Side-chain swaps in a nanobody against a bacterial helix-turn-helix protein

A phenylalanine near the end of a helix, next to a short loop, marked the site examined on this target, a helix-turn-helix domain-containing protein from Gammaproteobacteria. All structures and effects on binding were computed, and none was measured.

Target sequence, possibly one domain of the protein: MTESNLFELVQLIKSAAGDPSAMTDAIWEAGYRQPERTAEEAAQITIDTFLCCNSFDMPTEFWPRNYDSVLQNELMKAVGGEDGELLGADLKTIASNVINAGFSKEATNG

Starting nanobody: QVQLQESGGGLVQAGGSLRLSCAASGSVTSFNAMGWYRQAPGKQREFVAISGLRENPYAGSVKGRFTISRDNAKNTVYLQMNSLEPEDTAVYYCNVYARKTHYWGQGTQVTVSA

Computed backbone of the complex, before any changes:
């Protein structure tokens, strides 16, 4: 984690005007990714995501169709906090949470 | 705590329109997905539409006729229902997803007469 990563994330979040989905898009498109997961870990987060989708009873064509979509959901959780508790927090706090969740701009697991 | 207050239901003739509203209060933010479900007599509750995910998914049976929208400043979700058919007759329930839990409103009756 560097001050330049924190500063860039603050600028990306600021430009997204407080919309968690827009913040997710901006950060993802800037190249921020978590480290590669083991196969077991990747399977577990995918299962959890599908259980959530099933709880909505939404048509399956709206469920994540690839792993990048599952990872973007993880990013959106980092932006808003697990239960949305970070909405309304200052931008540095949100950016720090994204970094603490393991997102960085290096060539890591994308 | 989350409270949901639905409104806008009623009786309408086939081909008509209604707009449902659901205001959420309590521990709800723009992060929390909100949506609509419906339950016809003798049937299971079914998904209608949800707002606040990366997309706004719709049930196939209402796509093109119903539109979900949201006013985040008011924590209010709307369902614009056009070209209503008798098969749309149901109790419509508002839902919000917060803290890994689905919270439900009391429901509002929509009746579409032929």
């Amino acid at each position: 984690m560097t001050e330049s990563n924190l500063f860039e994330l603050v600028q990306l979040i600021k430009s997204a005007a407080g919309d968690p989905s827009a913040m997710t898009d901006a950060i993802w498109e800037a190249g921020y990714r978590q480290p590669e997961r083991t196969a077991e870990e990747a399977a577990q987060i995918t299962i959890d995501t599908f259980l959530c989708c099933n709880s909505f009873d939404m048509p399956t064509e709206f469920w994540p169709r690839n792993y990048d979509s599952v990872l973007q959901n993880e990013l959106m959780k980092a932006v808003g906090g697990e239960d949305g508790e970070l909405l309304g927090a200052d931008l540095k706090t949100i950016a720090s949470n994204v970094i603490n969740a393991g997102f960085s701009k290096e060539a890591t697991n994308g | 705590q989350v409270q949901l207050q639905e409104s806008g239901g009623g009786l309408v003739q086939a081909g008509g329109s209604l707009r449902l509203s659901c205001a959420a209060s309590g521990s709800v933010t723009s992060f929390n997905a909100m949506g609509w479900y419906r339950q016809a007599p003798g049937k299971q509750r079914e998904f209608v539409a949800i707002s606040g995910l990366r997309e706004n998914p719709y049930a196939g049976s209402v796509k093109g006729r119903f539109t979900i929208s949201r006013d985040n400043a008011k924590n209010t979700v709307y369902l614009q229902m056009n070209s209503l058919e008798p098969e749309d007759t149901a109790v419509y329930y508002c839902n919000v997803y917060a803290r890994k839990t689905h919270y439900w409103g009391q429901g509002t009756q929509v009746t579409v007469s032929a």

Numbering is sequential along each chain, and every swap was made in the nanobody. The target's phenylalanine, F56, initially touched nanobody A33, Y37, I50, Y97 and H102. Nanobody F31 lay against a patch including target P20, M76 and G80, while nanobody R54 formed a salt bridge with target D25. The starting design served as the first lead.

In trial 1, A33L and R99K improved the modelled interface. Leucine kept alanine's contact with target F56 while offering more nonpolar surface. Where arginine had rested against target D83, K99 made a backbone hydrogen bond to it. Nanobody N32 also bonded to D83, and R54 lost a hydrogen bond to target Q72. The swaps could not be credited separately, and both passed into the current lead.

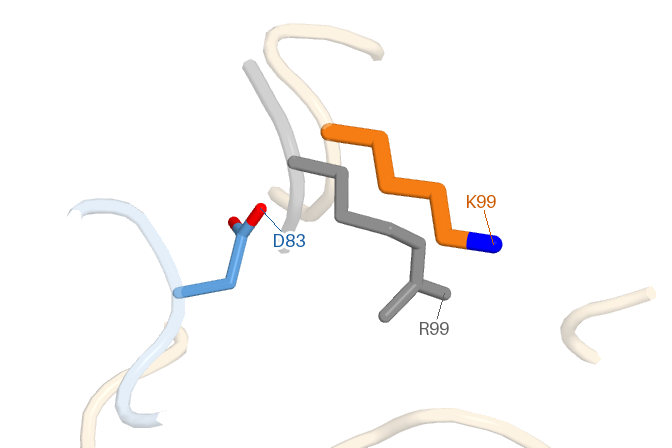
R99K beside target D83, with the old side chain gray, the new one orange and target residues blue. In every panel, a dashed line is a polar contact in that particular model; the discussion ignores those that don't recur across predictions.

Trial 2 combined T29S and K100R, and the modelled interface deteriorated sharply. Serine preserved threonine's hydrogen bond to the target D83 backbone and its contact with G84. R100 only grazed target E82, against which lysine had rested, and nanobody F31 lost contact with D83. These small shifts did not explain so large a decline.

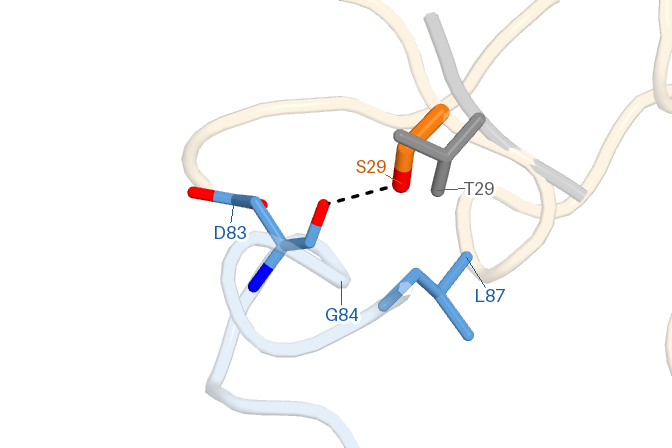
T29S with target D83, G84 and L87.

With L53V, P57W and Y97V in trial 3, the modelled interface deteriorated greatly. The variant could not be placed reliably on the target. In the current lead, L53 touched target M58, P57 touched F62, and Y97 lay against C52 and F56. Valine may have been too short to replace the ring at 97, though either other swap could have contributed.

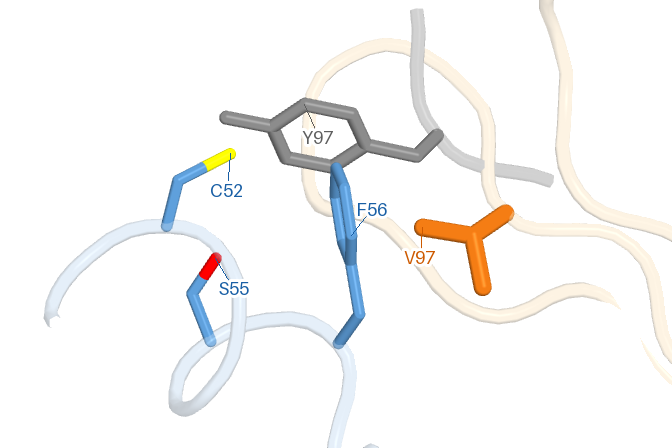
Y97V with target C52, S55 and F56.

T29Y and Y97P, in trial 4, caused a large deterioration of the modelled interface. No dependable pose emerged. Tyrosine brought bulk to where T29 had bonded to the target D83 backbone, while proline removed both the ring beside target F56 and a backbone amide hydrogen.

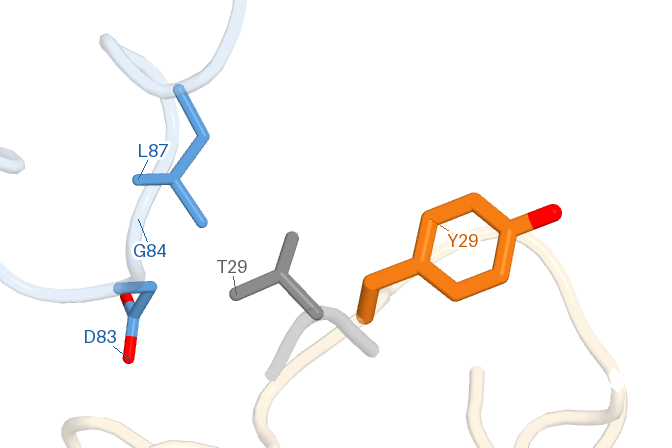
T29Y with target D83, G84 and L87, the variant laid onto the earlier design's pose.

Trial 5 introduced F31Y and K99G, and the modelled interface deteriorated markedly. Y31 bonded to the target G18 backbone, kept P20 and reached L87, but gave up M76, G80, E82, D83 and G84. Its hydroxyl may have drawn the ring away from that patch. G99 retained the backbone bond to target D83, whereas nanobody N32 lost its bond there.

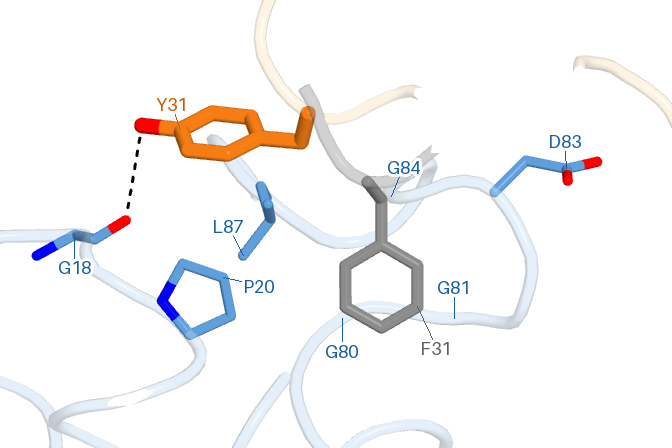
F31Y with target residues including G18, P20, G80 and L87.

After L33F, P57H and H102Y in trial 6, the modelled interface deteriorated severely. The binding pose was uncertain. H102 had bonded to both the side chain and backbone of target S55 and, like L33, had touched F56. Larger rings at both positions may have crowded this area, while histidine also replaced the proline beside target F62.

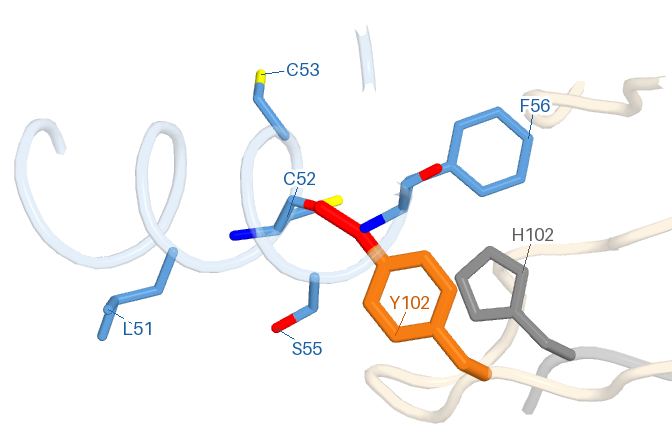
H102Y with target residues including C52, S55 and F56.

Trial 7 paired T29S with K99R, and the modelled interface deteriorated. This time serine lost the bond to the target D83 backbone and only brushed G84 and L87. R99 kept its backbone bond to D83 and added packing, but the nanobody's N32 bond to D83 and K100 contact with target E82 disappeared. Both declines involving S29 hinted that threonine's methyl group helped position the loop.

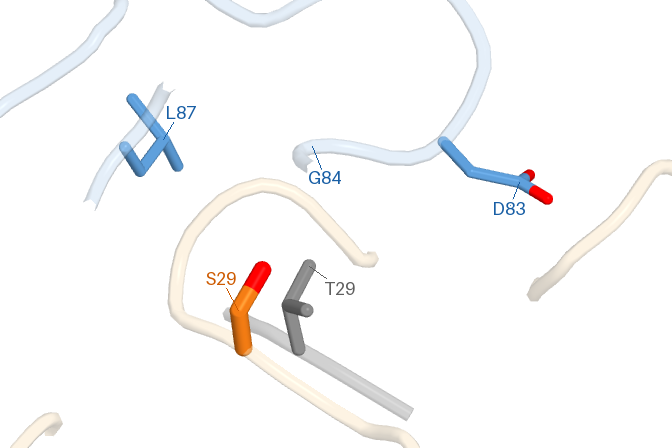
T29S near target D83, G84 and L87.

F31H, R54L and Y97T made up trial 8, in which the modelled interface deteriorated substantially. No pose was trustworthy. Leucine could not reproduce R54's salt bridge to target D25, and the other swaps put more polar, smaller side chains against target M76 and F56. Any of these changes might have been responsible.

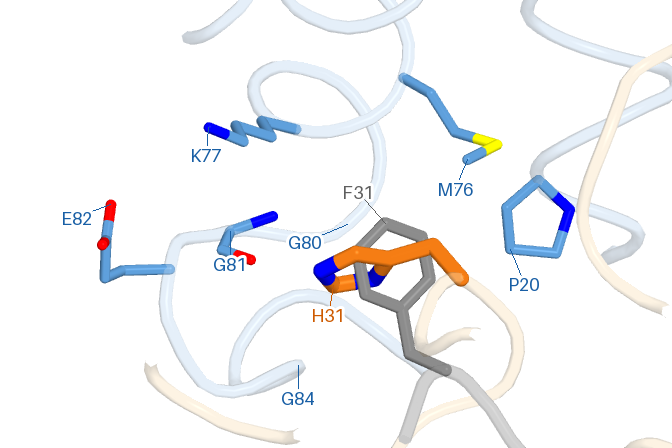
F31H with target residues including P20, M76, K77 and G80.

For Y58F and K100Y in trial 9, the deterioration of the modelled interface was large. The complex could not be predicted with confidence. Tyrosine at 100 removed a positive charge beside the acidic target E82, a plausible cost. Y58 had made only glancing contact with target P59 and F62.

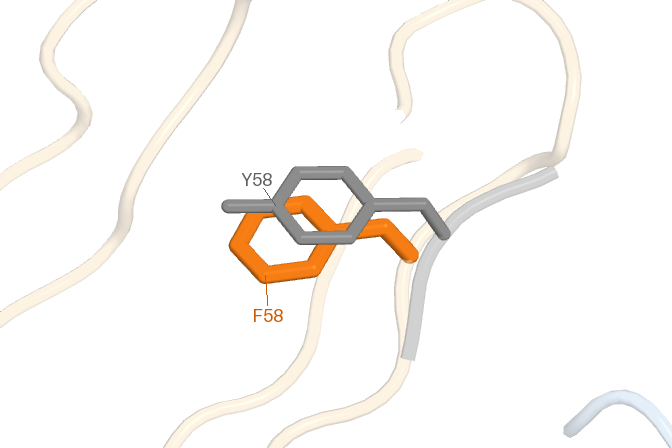
Y58F, with no target residue close enough to be drawn.

Trial 10 tested Y58F with K99N, and the modelled interface again deteriorated sharply. The pose remained unresolved. Asparagine removed the charge beside target D83. The shared loss of the Y58 hydroxyl might have disturbed the nanobody's own structure, but its faint target contacts offered no explanation.

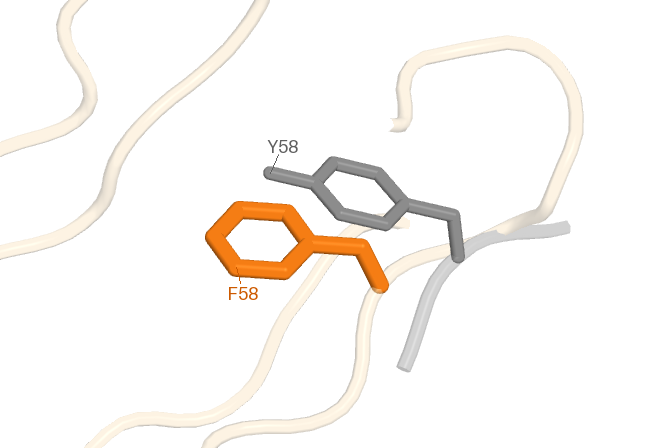
Y58F, shown without target residues because none lies close enough.

N32R, P57L and K100Q, in trial 11, left the modelled interface greatly deteriorated. No reliable placement was found. The swaps replaced the short hydrogen-bonding partner of target D83, the rigid proline against F62 and the positive charge beside E82. Adding arginine near the acidic loop was evidently not enough in this combination.

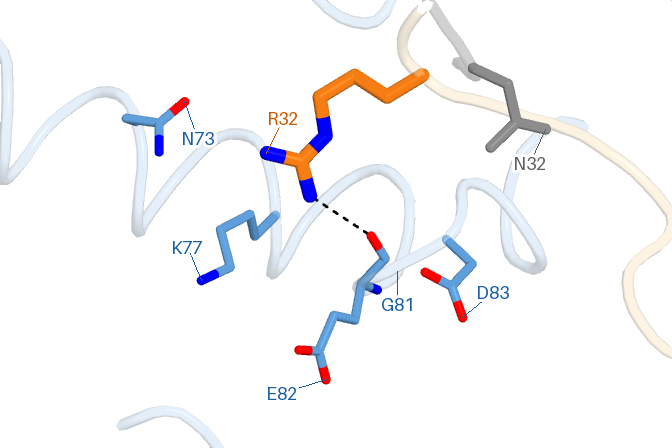
N32R with target N73, K77, G81, E82 and D83.

In trial 12, F31V and K100R caused the modelled interface to deteriorate. R100 formed a salt bridge with target E82, where lysine had only packed. V31, however, reached just P20 and D83, abandoning M76, G80, E82 and G84. The missing ring probably cost more than the salt bridge returned.

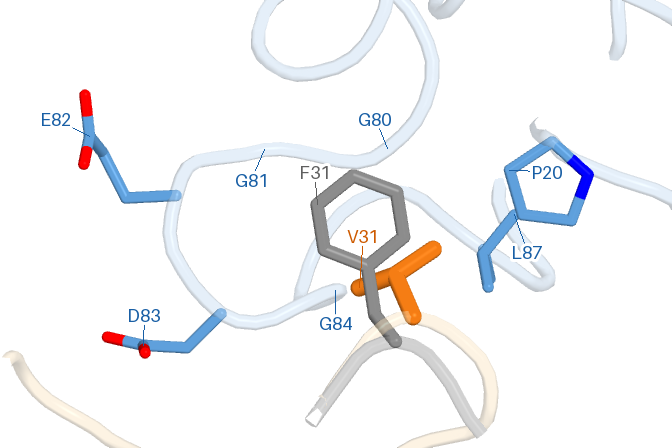
F31V with target residues including P20, G80, D83 and G84.

Trial 13 brought together Y97F, K99R and K100R, and the modelled interface improved. F97 kept tyrosine's contacts with target C52 and F56, suggesting that the hydroxyl was dispensable. R99 preserved the backbone bond to target D83, R100 formed the salt bridge with E82, and nanobody L53 gained contact with M76. The charge pair may have helped, now with F31 and T29 intact, although no swap was isolated. This variant became the current lead.

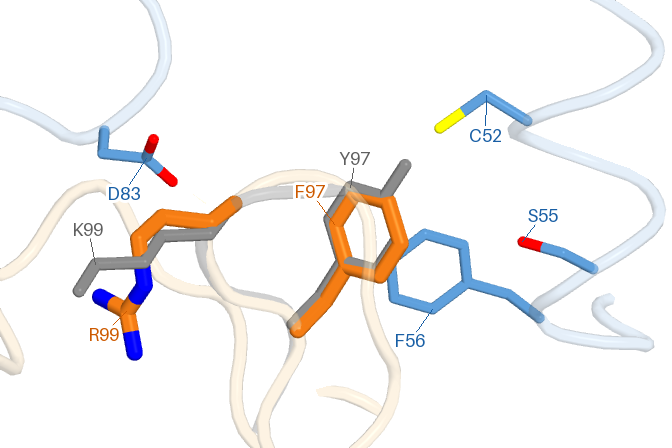
Y97F and K99R with target C52, S55, F56 and D83.

With N32D, L33N and E55S in trial 14, the modelled interface deteriorated severely. No convincing pose was obtained. Aspartate put a negative charge where N32 had bonded to target D83, inviting repulsion. Asparagine made the contact with target F56 polar, and serine shortened the side chain that had touched F62.

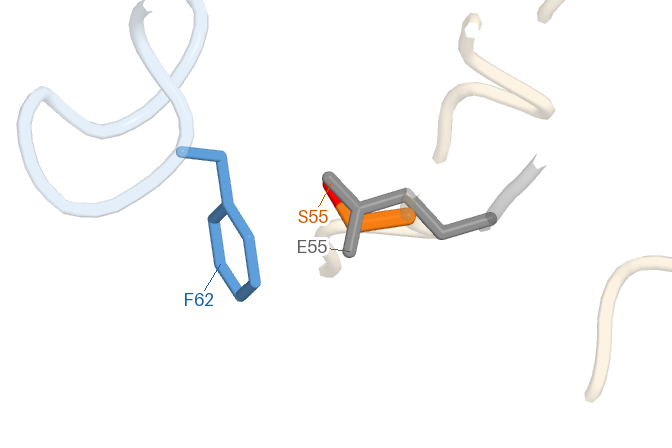
E55S with target F62.

S30I and R99A, in trial 15, produced a steep deterioration of the modelled interface. Isoleucine rested against target P20 and L87, whereas serine had only grazed L87. A99 had no persistent contact, and the nanobody also lost the N32 bond to target D83, the R100 bridge to E82 and the F47 contact with M58. A long basic residue at 99 may therefore have helped hold its neighbours against the acidic loop.

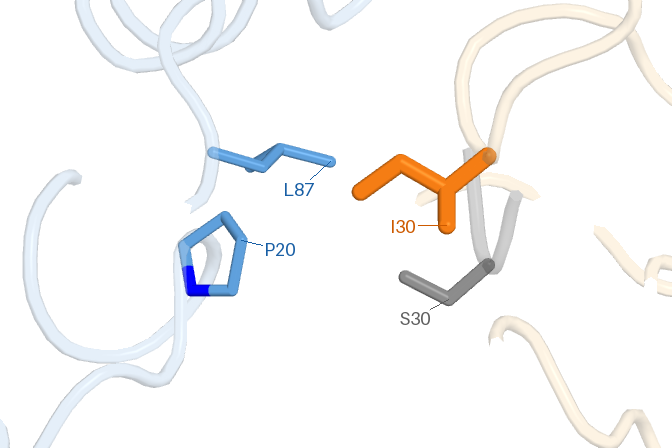
S30I with target P20 and L87.

Trial 16 applied P57V and Y58L, and the modelled interface deteriorated markedly. The variant had no dependable pose. Both residues had lain near target F62, Y58 only marginally. Since the replacements were still hydrophobic, lost shape or backbone rigidity seemed a possible cause.

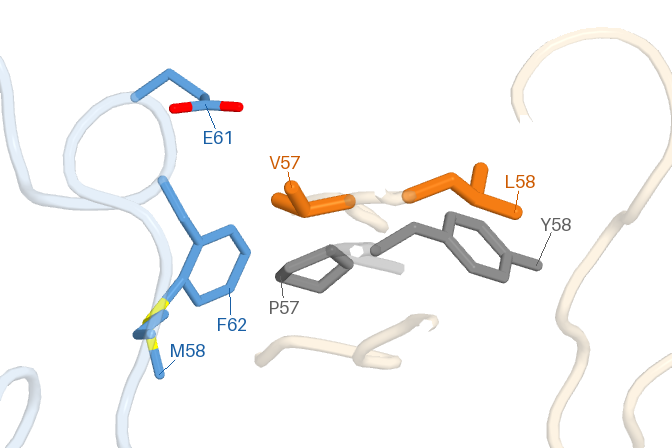
P57V and Y58L with target M58, E61 and F62.

Following F31Y, R54F and P57H in trial 17, the modelled interface deteriorated greatly. Its geometry was uncertain. Phenylalanine at 54 could not pair with target D25, the hydroxyl at 31 had previously accompanied lost packing, and the proline against target F62 was gone. Their separate effects could not be resolved.

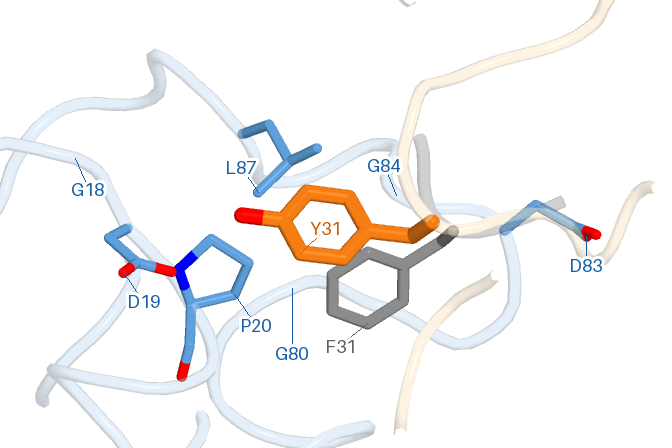
F31Y with target residues including G18, P20, G80 and L87, the variant laid onto the earlier design's pose.

Trial 18 combined F31N and Y58S, giving a large deterioration of the modelled interface. No pose could be assigned reliably. Small polar side chains replaced two rings, and asparagine was probably unable to cover the target surface around P20, M76, G80 and L87.

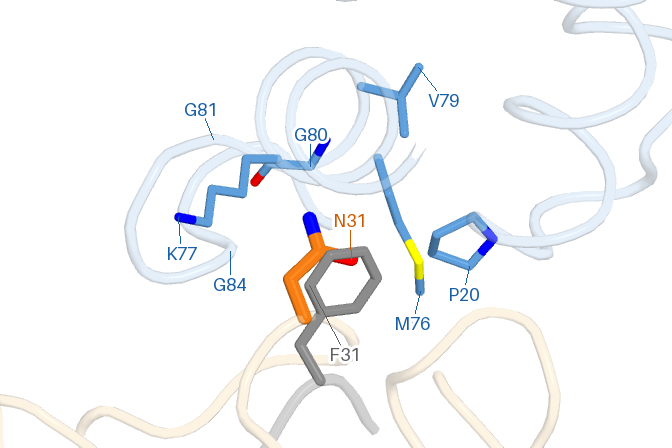
F31N with target residues including P20, M76, G80 and G84.

The best design overall came from trial 13. It carried A33L, Y97F and K100R, with position 99 restored to arginine. Its interface was confidently predicted and greatly improved over the start.

Final nanobody: QVQLQESGGGLVQAGGSLRLSCAASGSVTSFNLMGWYRQAPGKQREFVAISGLRENPYAGSVKGRFTISRDNAKNTVYLQMNSLEPEDTAVYYCNVFARRTHYWGQGTQVTVSA

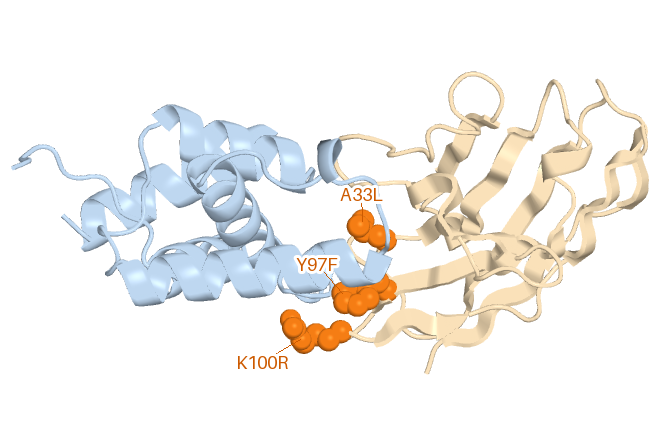
The final complex, with the target pale blue, the nanobody pale orange and side chains differing from the start as orange spheres.

The predictions favored nonpolar enclosure of target F56, using leucine at nanobody 33 and an aromatic ring at 97 alongside Y37 and I50, with H102 bonding to target S55. They favored phenylalanine at nanobody 31 against the patch formed by target P20, M76, G80 and L87. The target's acidic residues were best met by basic or hydrogen-bonding partners: R54 for D25, R100 for E82, and T29, N32 and arginine or lysine at 99 for D83. Near target F62, they favored retaining nanobody P57 and Y58.

The changes to avoid were smaller or more polar residues at nanobody 31, nonaromatic residues at 97, replacement of P57 or Y58, loss of positive charge at 54, 99 or 100, and an acid facing target D83. Because every trial combined swaps, these predicted preferences rested on patterns across variants rather than on isolated effects.